Client: The target is 3-demethylubiquinone-9 3-methyltransferase from Pseudosulfitobacter pseudonitzschiae, possibly a single domain of it. The binder is a small helical protein of 84 residues, covering a face made of target helices, strand residues and loops.
Target sequence: MIRNKAAVFLWFDTEAEAAANFYAETFPDSHVDKVIRIREGVSDAPAGTAQLVEMTLLGLPYVLLNAGPDVQPNNAYSLQVYTEDQAETDRLWAAITGNGGEEIMCGWCKDRWGYRWQITPLILMDALSHPDPAASARAQAAMMQMRKIEISDIEAALRGATPT
Starting binder sequence: SLEGIFRGIAEQLNKPEPDFERLRELLRQLLNMFPDDEEKAFFALHGVVLSVVARRDNYSRETLAEIFRVMKEAYREYLERVRQ

Predicted structure:
């Protein structure tokens, strides 16, 4: 018998299973582990409706619960996903924002269910901690002008010179 | 300017022991760039949080805790002011 020591718990109105499937299709190291469904005669919801989903999301155990609309996600929780290049950044961004989600800024977006994601190319973390404070400041200022992170614009900000 | 404020912050964060009064003032200036936009203020501050996290191994445990305390106080002061 295997038990995880912890899991992240996410509340959904009614679409925990749809969210789990979306996350499993979108992110690496992610898959649905178990769907616990409402049984005939147990509640007012139709039999077979998902009550709760257990999944692995980015290699971590998660529980997604259909709990109604009264508690909503906010900026206090987000999952930061480190990406290796612009193609991966673009793919994740488009998947999240294009499936009923929405862009925010500075590499933040939210999915259809309101959960926040930080889609963060690894070079951005290096840029924000660049040992030259003028370079890191330019990277910060450039990021403030972005929704999705554009790696080429971060690289240009690090260089600091206007070509001409 | 926003970039100038970020530069001052980065200069402090590059030090193993920042000047915390200077850092506090710079953070206040940063947040006050967005007196009518709490969301932009949050994301500006979070950019600084990311840079602190990226540098975390450069600080003693005590210094890292003080950096976050200063940031939290600056943010709370901003929120109290803009929500009046």
């Amino acid at each position: 018998m295997i038990r995880n020591k912890a899991a992240v718990f996410l509340w959904f109105d009614t679409e925990a299973e749809a969210a789990a499937n979306f996350y499993a299709e979108t992110f690496p190291d992610s898959h649905v582990d178990k769907v616990i469904r409402i049984r005939e005669g147990v509640s007012d919801a139709p039999a077979g409706t998902a009550q709760l989903v257990e999944m692995t999301l980015l290699g971590l155990p998660y529980v997604l619960l259909n709990a109604g609309p009264d508690v909503q996600p906010n900026n206090a929780y987000s999952l930061q996903v480190y990406t290796e290049d612009q193609a991966e950044t673009d793919r994740l961004w488009a998947a999240i924002t294009g499936n009923g989600g929405e862009e925010i800024m500075c590499g933040w977006c939210k999915d259809r269910w309101g959960y926040r994601w930080q889609i963060t190319p690894l070079i951005l973390m290096d840029a924000l901690s660049h040992p030259d404070p003028a370079a890191s400041a330019r990277a910060q200022a450039a990021m403030m002008q972005m929704r999705k992170i554009e790696i080429s614009d971060i690289e240009a900000a690090l260089r600091g010179a206007t070509p001409t | 300017s926003l970039e100038g404020i970020f530069r001052g912050i980065a200069e402090q964060l590059n030090k193993p022991e920042p000047d915390f009064e200077r850092l506090r003032e710079l953070l206040r200036q940063l947040l006050n760039m967005f007196p009518d936009d709490e969301e932009k203020a949050f994301f500006a501050l979070h950019g600084v949080v990311l840079s602190v996290v990226a540098r975390r191994d450069n600080y003693s445990r005590e210094t890292l805790a003080e950096i976050f305390r200063v940031m939290k106080e600056a943010y709370r002061e901003y929120l109290e002011r803009v929500r009046q």
What does that face look like, and how does the binder sit on it?

Consultant: Much of it is nonpolar. Helix 1 of the binder runs along the target's P133, A134, A137, R138, Q140, A141 and M144, with L2 and F6 both against M144. Helix 3 covers the rest: F42 and F43 lie on a strand patch that includes I104, M105 and W108, while L50 reaches M125 and L128. Polar contacts sit among these, such as binder N14 with the backbone of target P131. Everything said here about structure or binding is computed; none of it has been measured.

Client: Start with a double variant, R7A with A54K. R7, on helix 1, rests on target A134; A54, on helix 3, only grazes M125 and S129. Does binding to the target get better or worse?

Consultant: Most likely neither, so the starting design remains the best design so far. K54 is modelled against M125 and S129, with a salt bridge to D126, while A7 keeps only faint contact with P133 and A137. A gain at one site may offset a loss at the other, but the pair can't separate them.

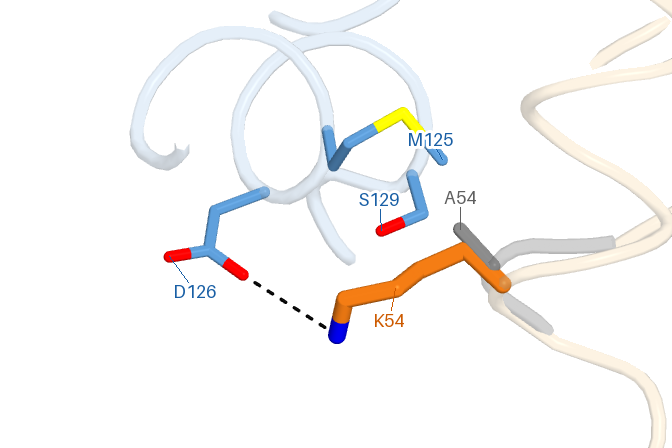
Close-up of A54K, with the old side chain in gray, the new one in orange and target residues M125, D126 and S129 in blue. These views use one predicted model apiece and draw its polar contacts as dashes; some don't hold up in repeat predictions, and the text doesn't count them.

Client: Would V53R help or hurt the interaction with the target? V53 is on helix 3 and has no lasting contact with the target.

Consultant: Help, by prediction, and this variant becomes the best design so far. R53 forms a hydrogen bond with target Y82, and binder S51 gains one to the backbone of L128. The likely reason is that a long, polar side chain reaches a partner that valine could not.

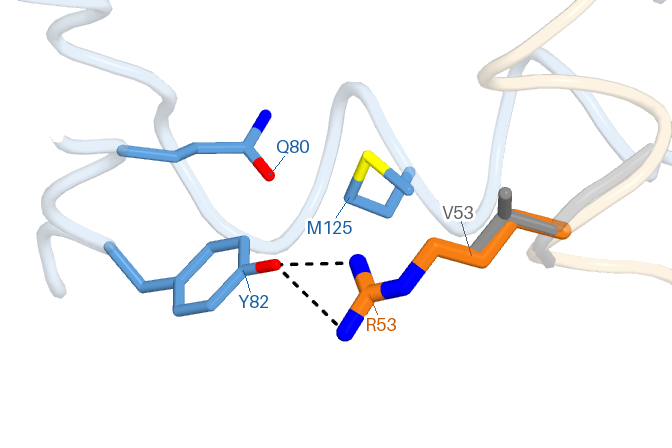
Close-up of V53R, with target residues Q80, Y82 and M125.

Client: Suppose K40M were introduced into the binder. K40, on helix 3, lies along target M105. What would happen to binding?

Consultant: Probably little change, so the V53R design stays in place. M40 is still against M105. Both side chains are long enough to cover that methionine, which suggests the lysine's charge matters little here.

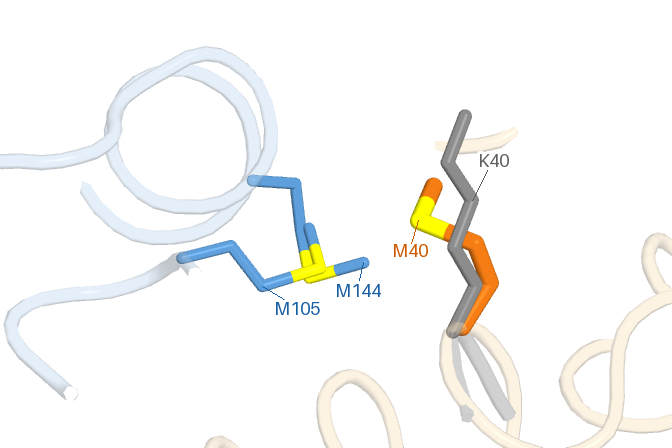
Close-up of K40M, with target residues M105 and M144.

Client: Assess whether the variant with E3K and A10I is likely to gain or lose affinity. Both sites are on helix 1: E3 touches target A137, R138 and A141, and A10 touches P133.

Consultant: Likely to lose affinity, so it is set aside. I10 gains contact with S136 and A137, but K3 keeps only A141, and N14 loses its hydrogen bond to the P131 backbone. Putting a positive charge near R138 may be part of the problem, though the two substitutions can't be told apart.

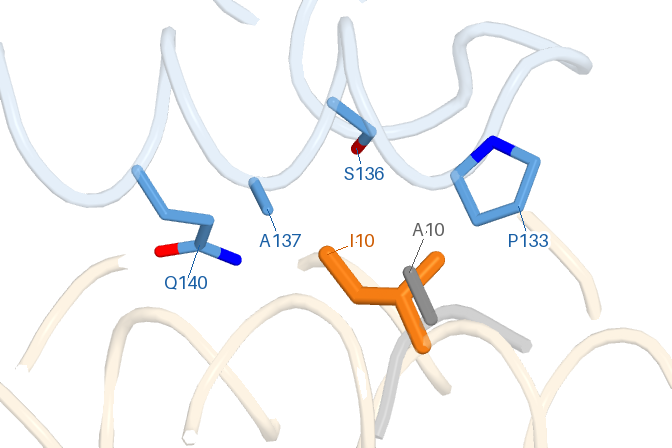
Close-up of A10I, with target residues P133, S136, A137 and Q140.

Client: Next is F43H. F43 lies against I104, M105 and W108 of the target. Is binding better or worse?

Consultant: Better, most likely, and F43H joins V53R in the best design so far. H43 touches the same three residues, so the contacts alone don't explain the gain. One possibility is that histidine stays aromatic while being more polar, which may suit a site that is not fully buried.

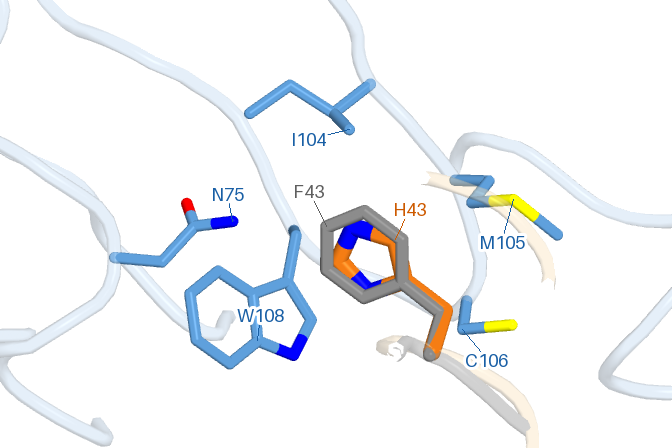
Close-up of F43H, with target residues N75, I104, M105, C106 and W108.

Client: Would E3D together with F6M help or hurt? E3 touches A137, R138 and A141, and F6 sits among A137, Q140, A141 and M144.

Consultant: Hurt, according to the prediction, and the best design is unchanged. D3 only skims A137 and A141, M6 keeps just A137 and Q140, and the backbone hydrogen bond from binder G47 to Q140 disappears. Shorter reach at 3 and the lost aromatic ring at 6 could each contribute; the pair doesn't say how much.

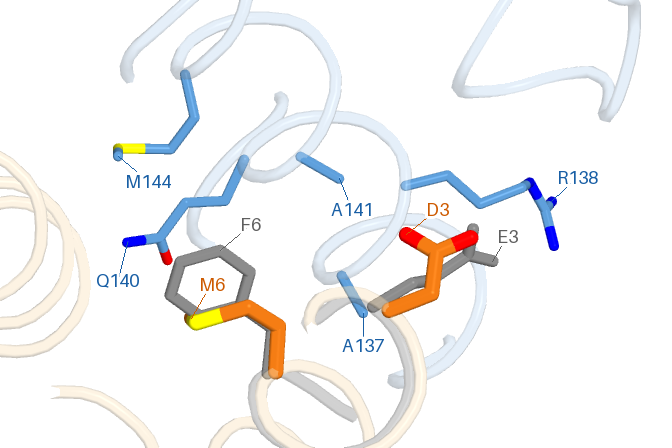
Close-up of E3D and F6M, with target residues A137, R138, Q140, A141 and M144.

Client: Suppose E11W were introduced. E11, on helix 1, leans on target P133. What would happen to binding?

Consultant: Probably little change at all, and the glutamate stays. W11 meets P133 too and finds no other partner, so the larger ring seems to have little extra to cover.

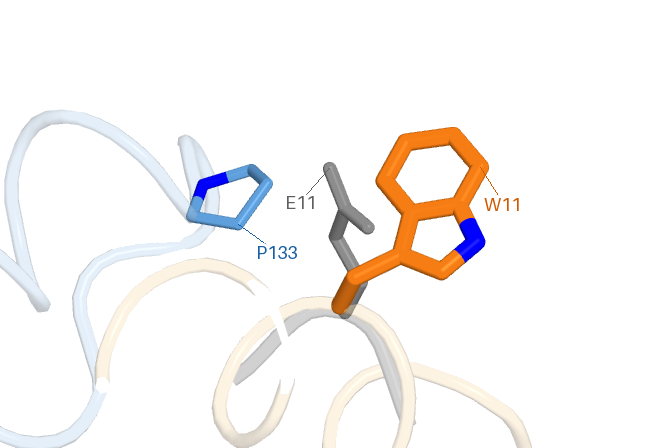
Close-up of E11W, with target residue P133.

Client: Assess whether N14Q is likely to gain or lose affinity. The side chain of N14 hydrogen-bonds to the backbone of target P131.

Consultant: Likely neither; predicted affinity holds, and N14 is kept. Q14 gives up that hydrogen bond and lies against P133 instead. The two contacts may be worth about the same.

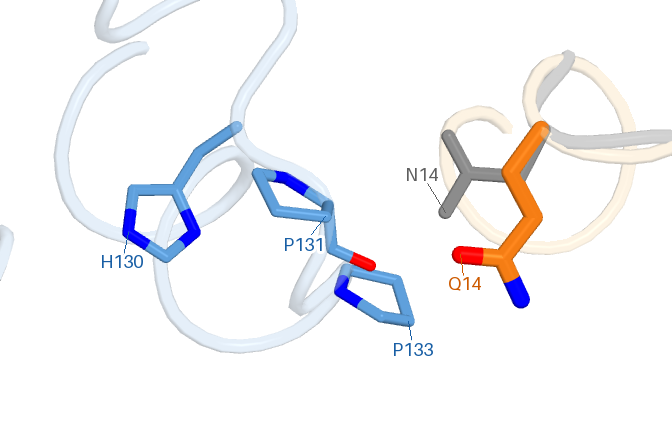
Close-up of N14Q, with target residues H130, P131 and P133.

Client: Now E39R with R53Y, both on helix 3. E39 lightly touches N75 and I104, while R53 holds its hydrogen bond to Y82. Better or worse?

Consultant: Worse, most likely, and by a large margin, so neither is adopted. R39 has no stable partner, and Y53 merely brushes Y82 and M125. Losing the arginine's hydrogen bond is a plausible part of the cost, but E39R changes at the same time.

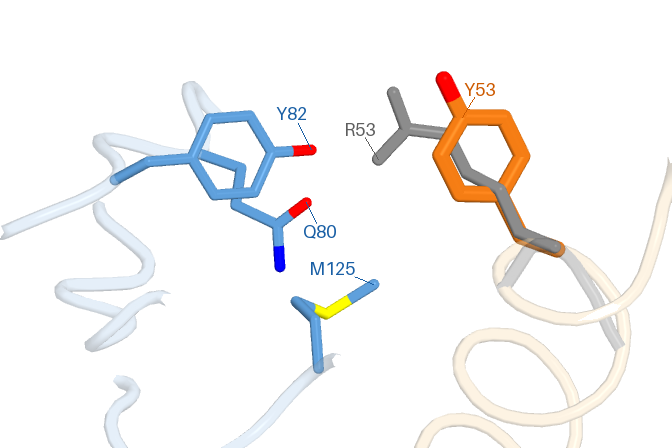
Close-up of R53Y, with target residues Q80, Y82 and M125.

Client: Would H46S together with L50M help or hurt? H46 touches W108 and Q118, with a hydrogen bond to Q118; L50 covers M125 and L128.

Consultant: Help, in the prediction, and both substitutions enter the best design so far. Yet S46 only grazes W108, and M50 is modelled against L128 alone. The contacts therefore don't explain the gain, and nothing shows which substitution brings it.

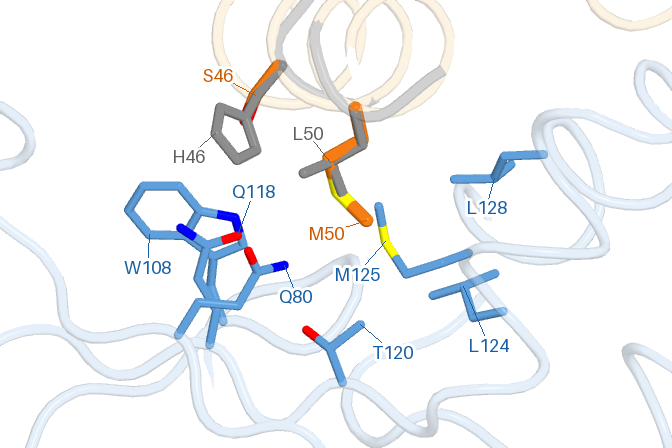
Close-up of H46S and L50M, with target residues Q80, W108, Q118, T120, L124, M125 and L128.

Client: Suppose M33E were introduced. M33 is on helix 2 and has no lasting contact with the target. What would happen?

Consultant: The expected change is slight if any, and M33 stays. E33 doesn't reach the target either, which fits a position outside the interface.

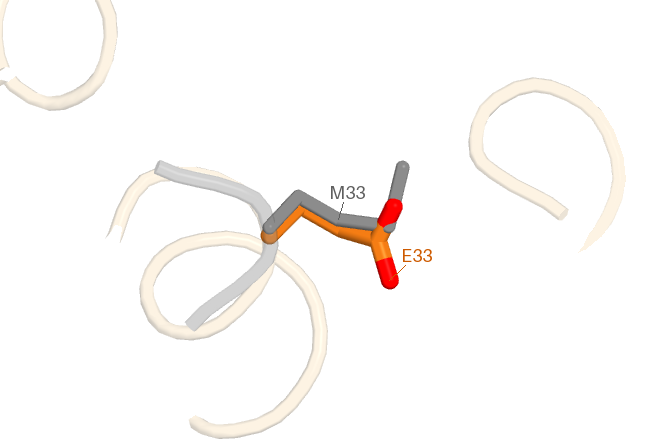
Close-up of M33E, where no target residue is close enough to be drawn.

Client: Back to position 40, this time with K40R. K40 still lies along M105. Is affinity likely to be gained or lost?

Consultant: Likely neither, so the lysine remains. R40 covers M105 as well. Lysine, methionine and arginine are all predicted to do about equally well here, which suggests that length counts for more than charge.

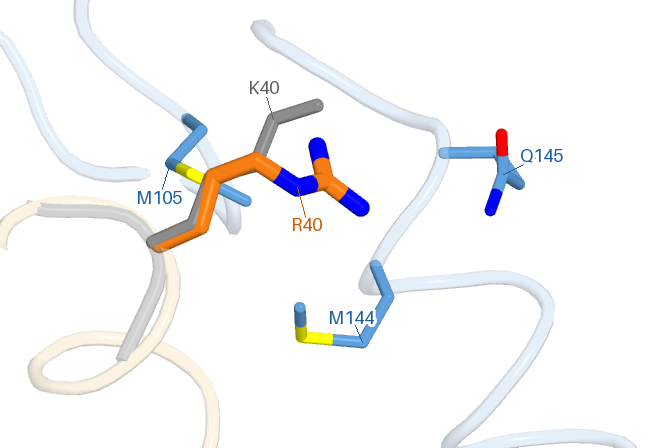
Close-up of K40R, with target residues M105, M144 and Q145.

Client: At the start of helix 1, L2 rests on target M144. With L2G, does binding get better or worse?

Consultant: Much worse, most likely, and L2 is retained. G2 touches nothing on the target, and the whole binder shifts in the model. E3 loses A137, R138 and A141, while F6 and A10 pick up new neighbours that don't appear to compensate. Glycine has no side chain to fill leucine's place against the methionine.

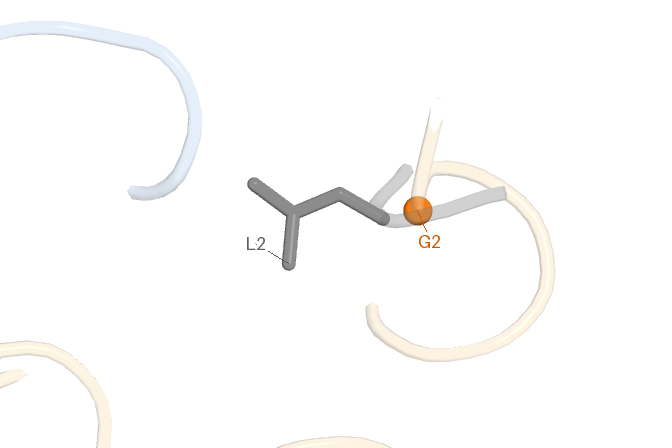
Close-up of L2G, with the old binder laid onto the new pose and no target residue close enough to be drawn.

Client: Would F42V help or hurt? F42, on helix 3, covers N75 and W108.

Consultant: Hurt, and badly, by prediction; F42 stays. V42 has only a faint contact with N75 and none with W108. Valine is smaller and not aromatic, so it probably leaves the tryptophan uncovered.

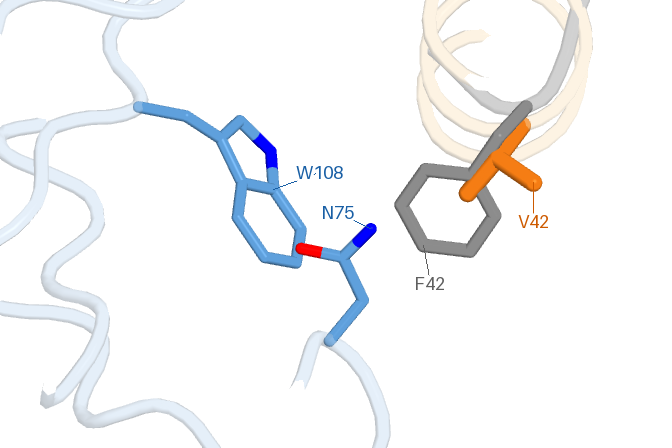
Close-up of F42V, with target residues N75 and W108.

Client: Suppose R53V were introduced, returning that position to its original residue. In the best design so far, R53 hydrogen-bonds to both Q80 and Y82. What would happen?

Consultant: Binding would probably weaken, so the arginine is kept. V53 has no steady partner, and a new contact between M50 and target M143 doesn't make up for it. A nonpolar side chain can't replace those hydrogen bonds, which agrees with the gain predicted when arginine first came in.

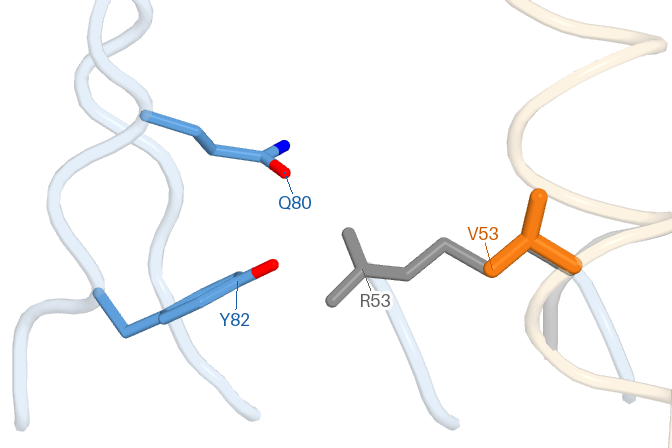
Close-up of R53V, with target residues Q80 and Y82.

Client: Assess A54G. A54 has only slight contact with M125 and S129. Is affinity likely to be gained or lost?

Consultant: Likely to be gained, and G54 becomes part of the best design so far. G54 itself hardly meets S129, but nearby E39 now rests on I104, M50 on M143, and R55 hydrogen-bonds to the backbone of H130. Perhaps a smaller residue lets its neighbours settle closer; that is only an inference.

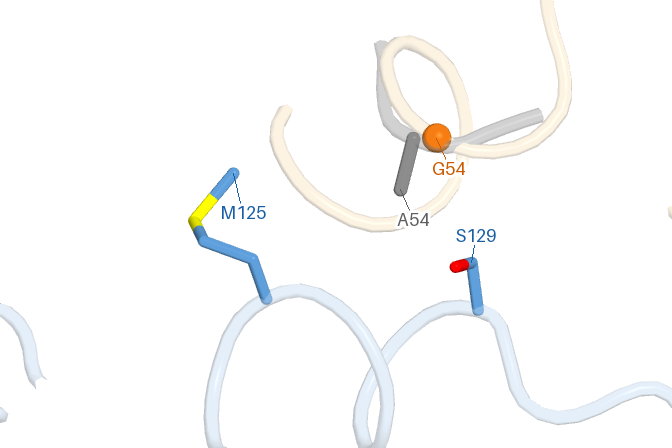
Close-up of A54G, with target residues M125 and S129.

Client: Next, G47Y. G47 has no side chain, but its backbone hydrogen-bonds to target Q140. Better or worse?

Consultant: Far worse, most likely, so G47 stays. Y47 does find C106, L128 and M143, and hydrogen-bonds to the backbone of C106. In exchange, the bond to Q140 goes, as do M50's contact with M143, S51's hydrogen bond to the L128 backbone and R53's to Q80. The ring is probably too bulky for this spot.

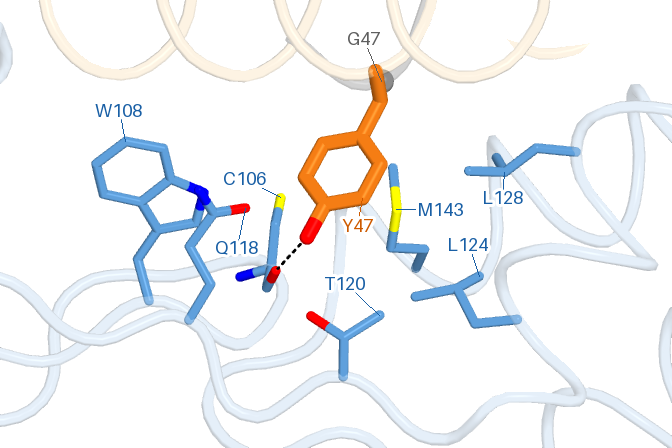
Close-up of G47Y, with target residues C106, W108, Q118, T120, L124, L128 and M143.

Client: Would N14Q help or hurt now that the rest of the binder has changed? N14 again hydrogen-bonds to the P131 backbone.

Consultant: Neither, really, in the prediction, and N14 stays. Q14 once more trades that bond for contact with P133. R55 also swaps a hydrogen bond to the L128 backbone for one to S136. The result matches the earlier one, so the two side chains look interchangeable here.

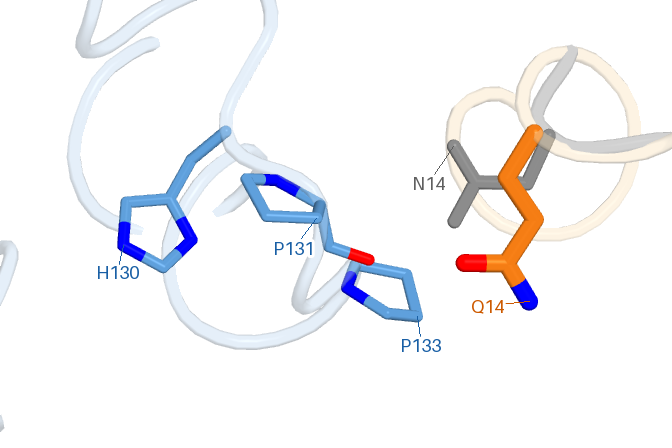
Close-up of N14Q in the later design, with target residues H130, P131 and P133.

Client: Which design ends up best?

Consultant: The one carrying V53R, F43H, H46S, L50M and A54G, predicted to bind far better than the start.
Final binder sequence: SLEGIFRGIAEQLNKPEPDFERLRELLRQLLNMFPDDEEKAFHALSGVVMSVRGRRDNYSRETLAEIFRVMKEAYREYLERVRQ

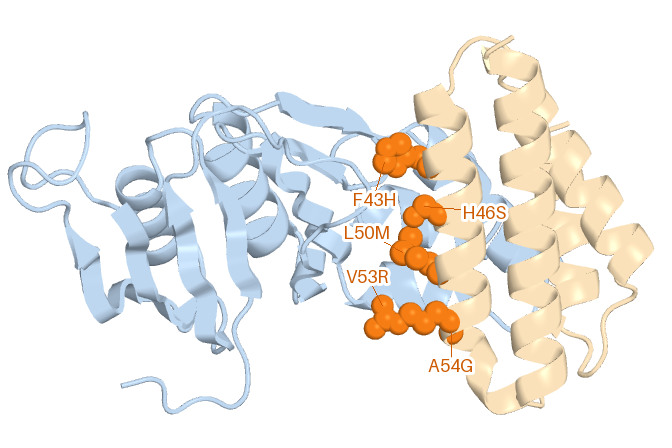
The whole final complex, with the target in pale blue, the binder in pale orange and the side chains that differ from the start as orange spheres.

Client: What, then, does this target want from a binder?

Consultant: The predictions favor nonpolar bulk at two anchor points: leucine at 2 against M144, and a large aromatic at 42 over W108 and N75. Trimming either is predicted to be costly. F6, among A137, Q140, A141 and M144, and E3, near R138, also look worth keeping, but less certainly, since each was changed only alongside another residue.

Position 53 wants a long, polar side chain that can hydrogen-bond to Q80 and Y82; valine is predicted to do worse there. Position 43 favors histidine over phenylalanine beside I104, M105 and W108. Position 47 should stay small, and glycine is preferred to alanine at 54. Serine at 46 and methionine at 50 are favored only as a pair.

Other sites are forgiving: 40 accepts several long side chains over M105, 14 takes asparagine or glutamine, and 11 takes glutamate or tryptophan by P133. What to avoid is losing the side chain at 2, shrinking 42, crowding 47, or giving up the polar reach of 53.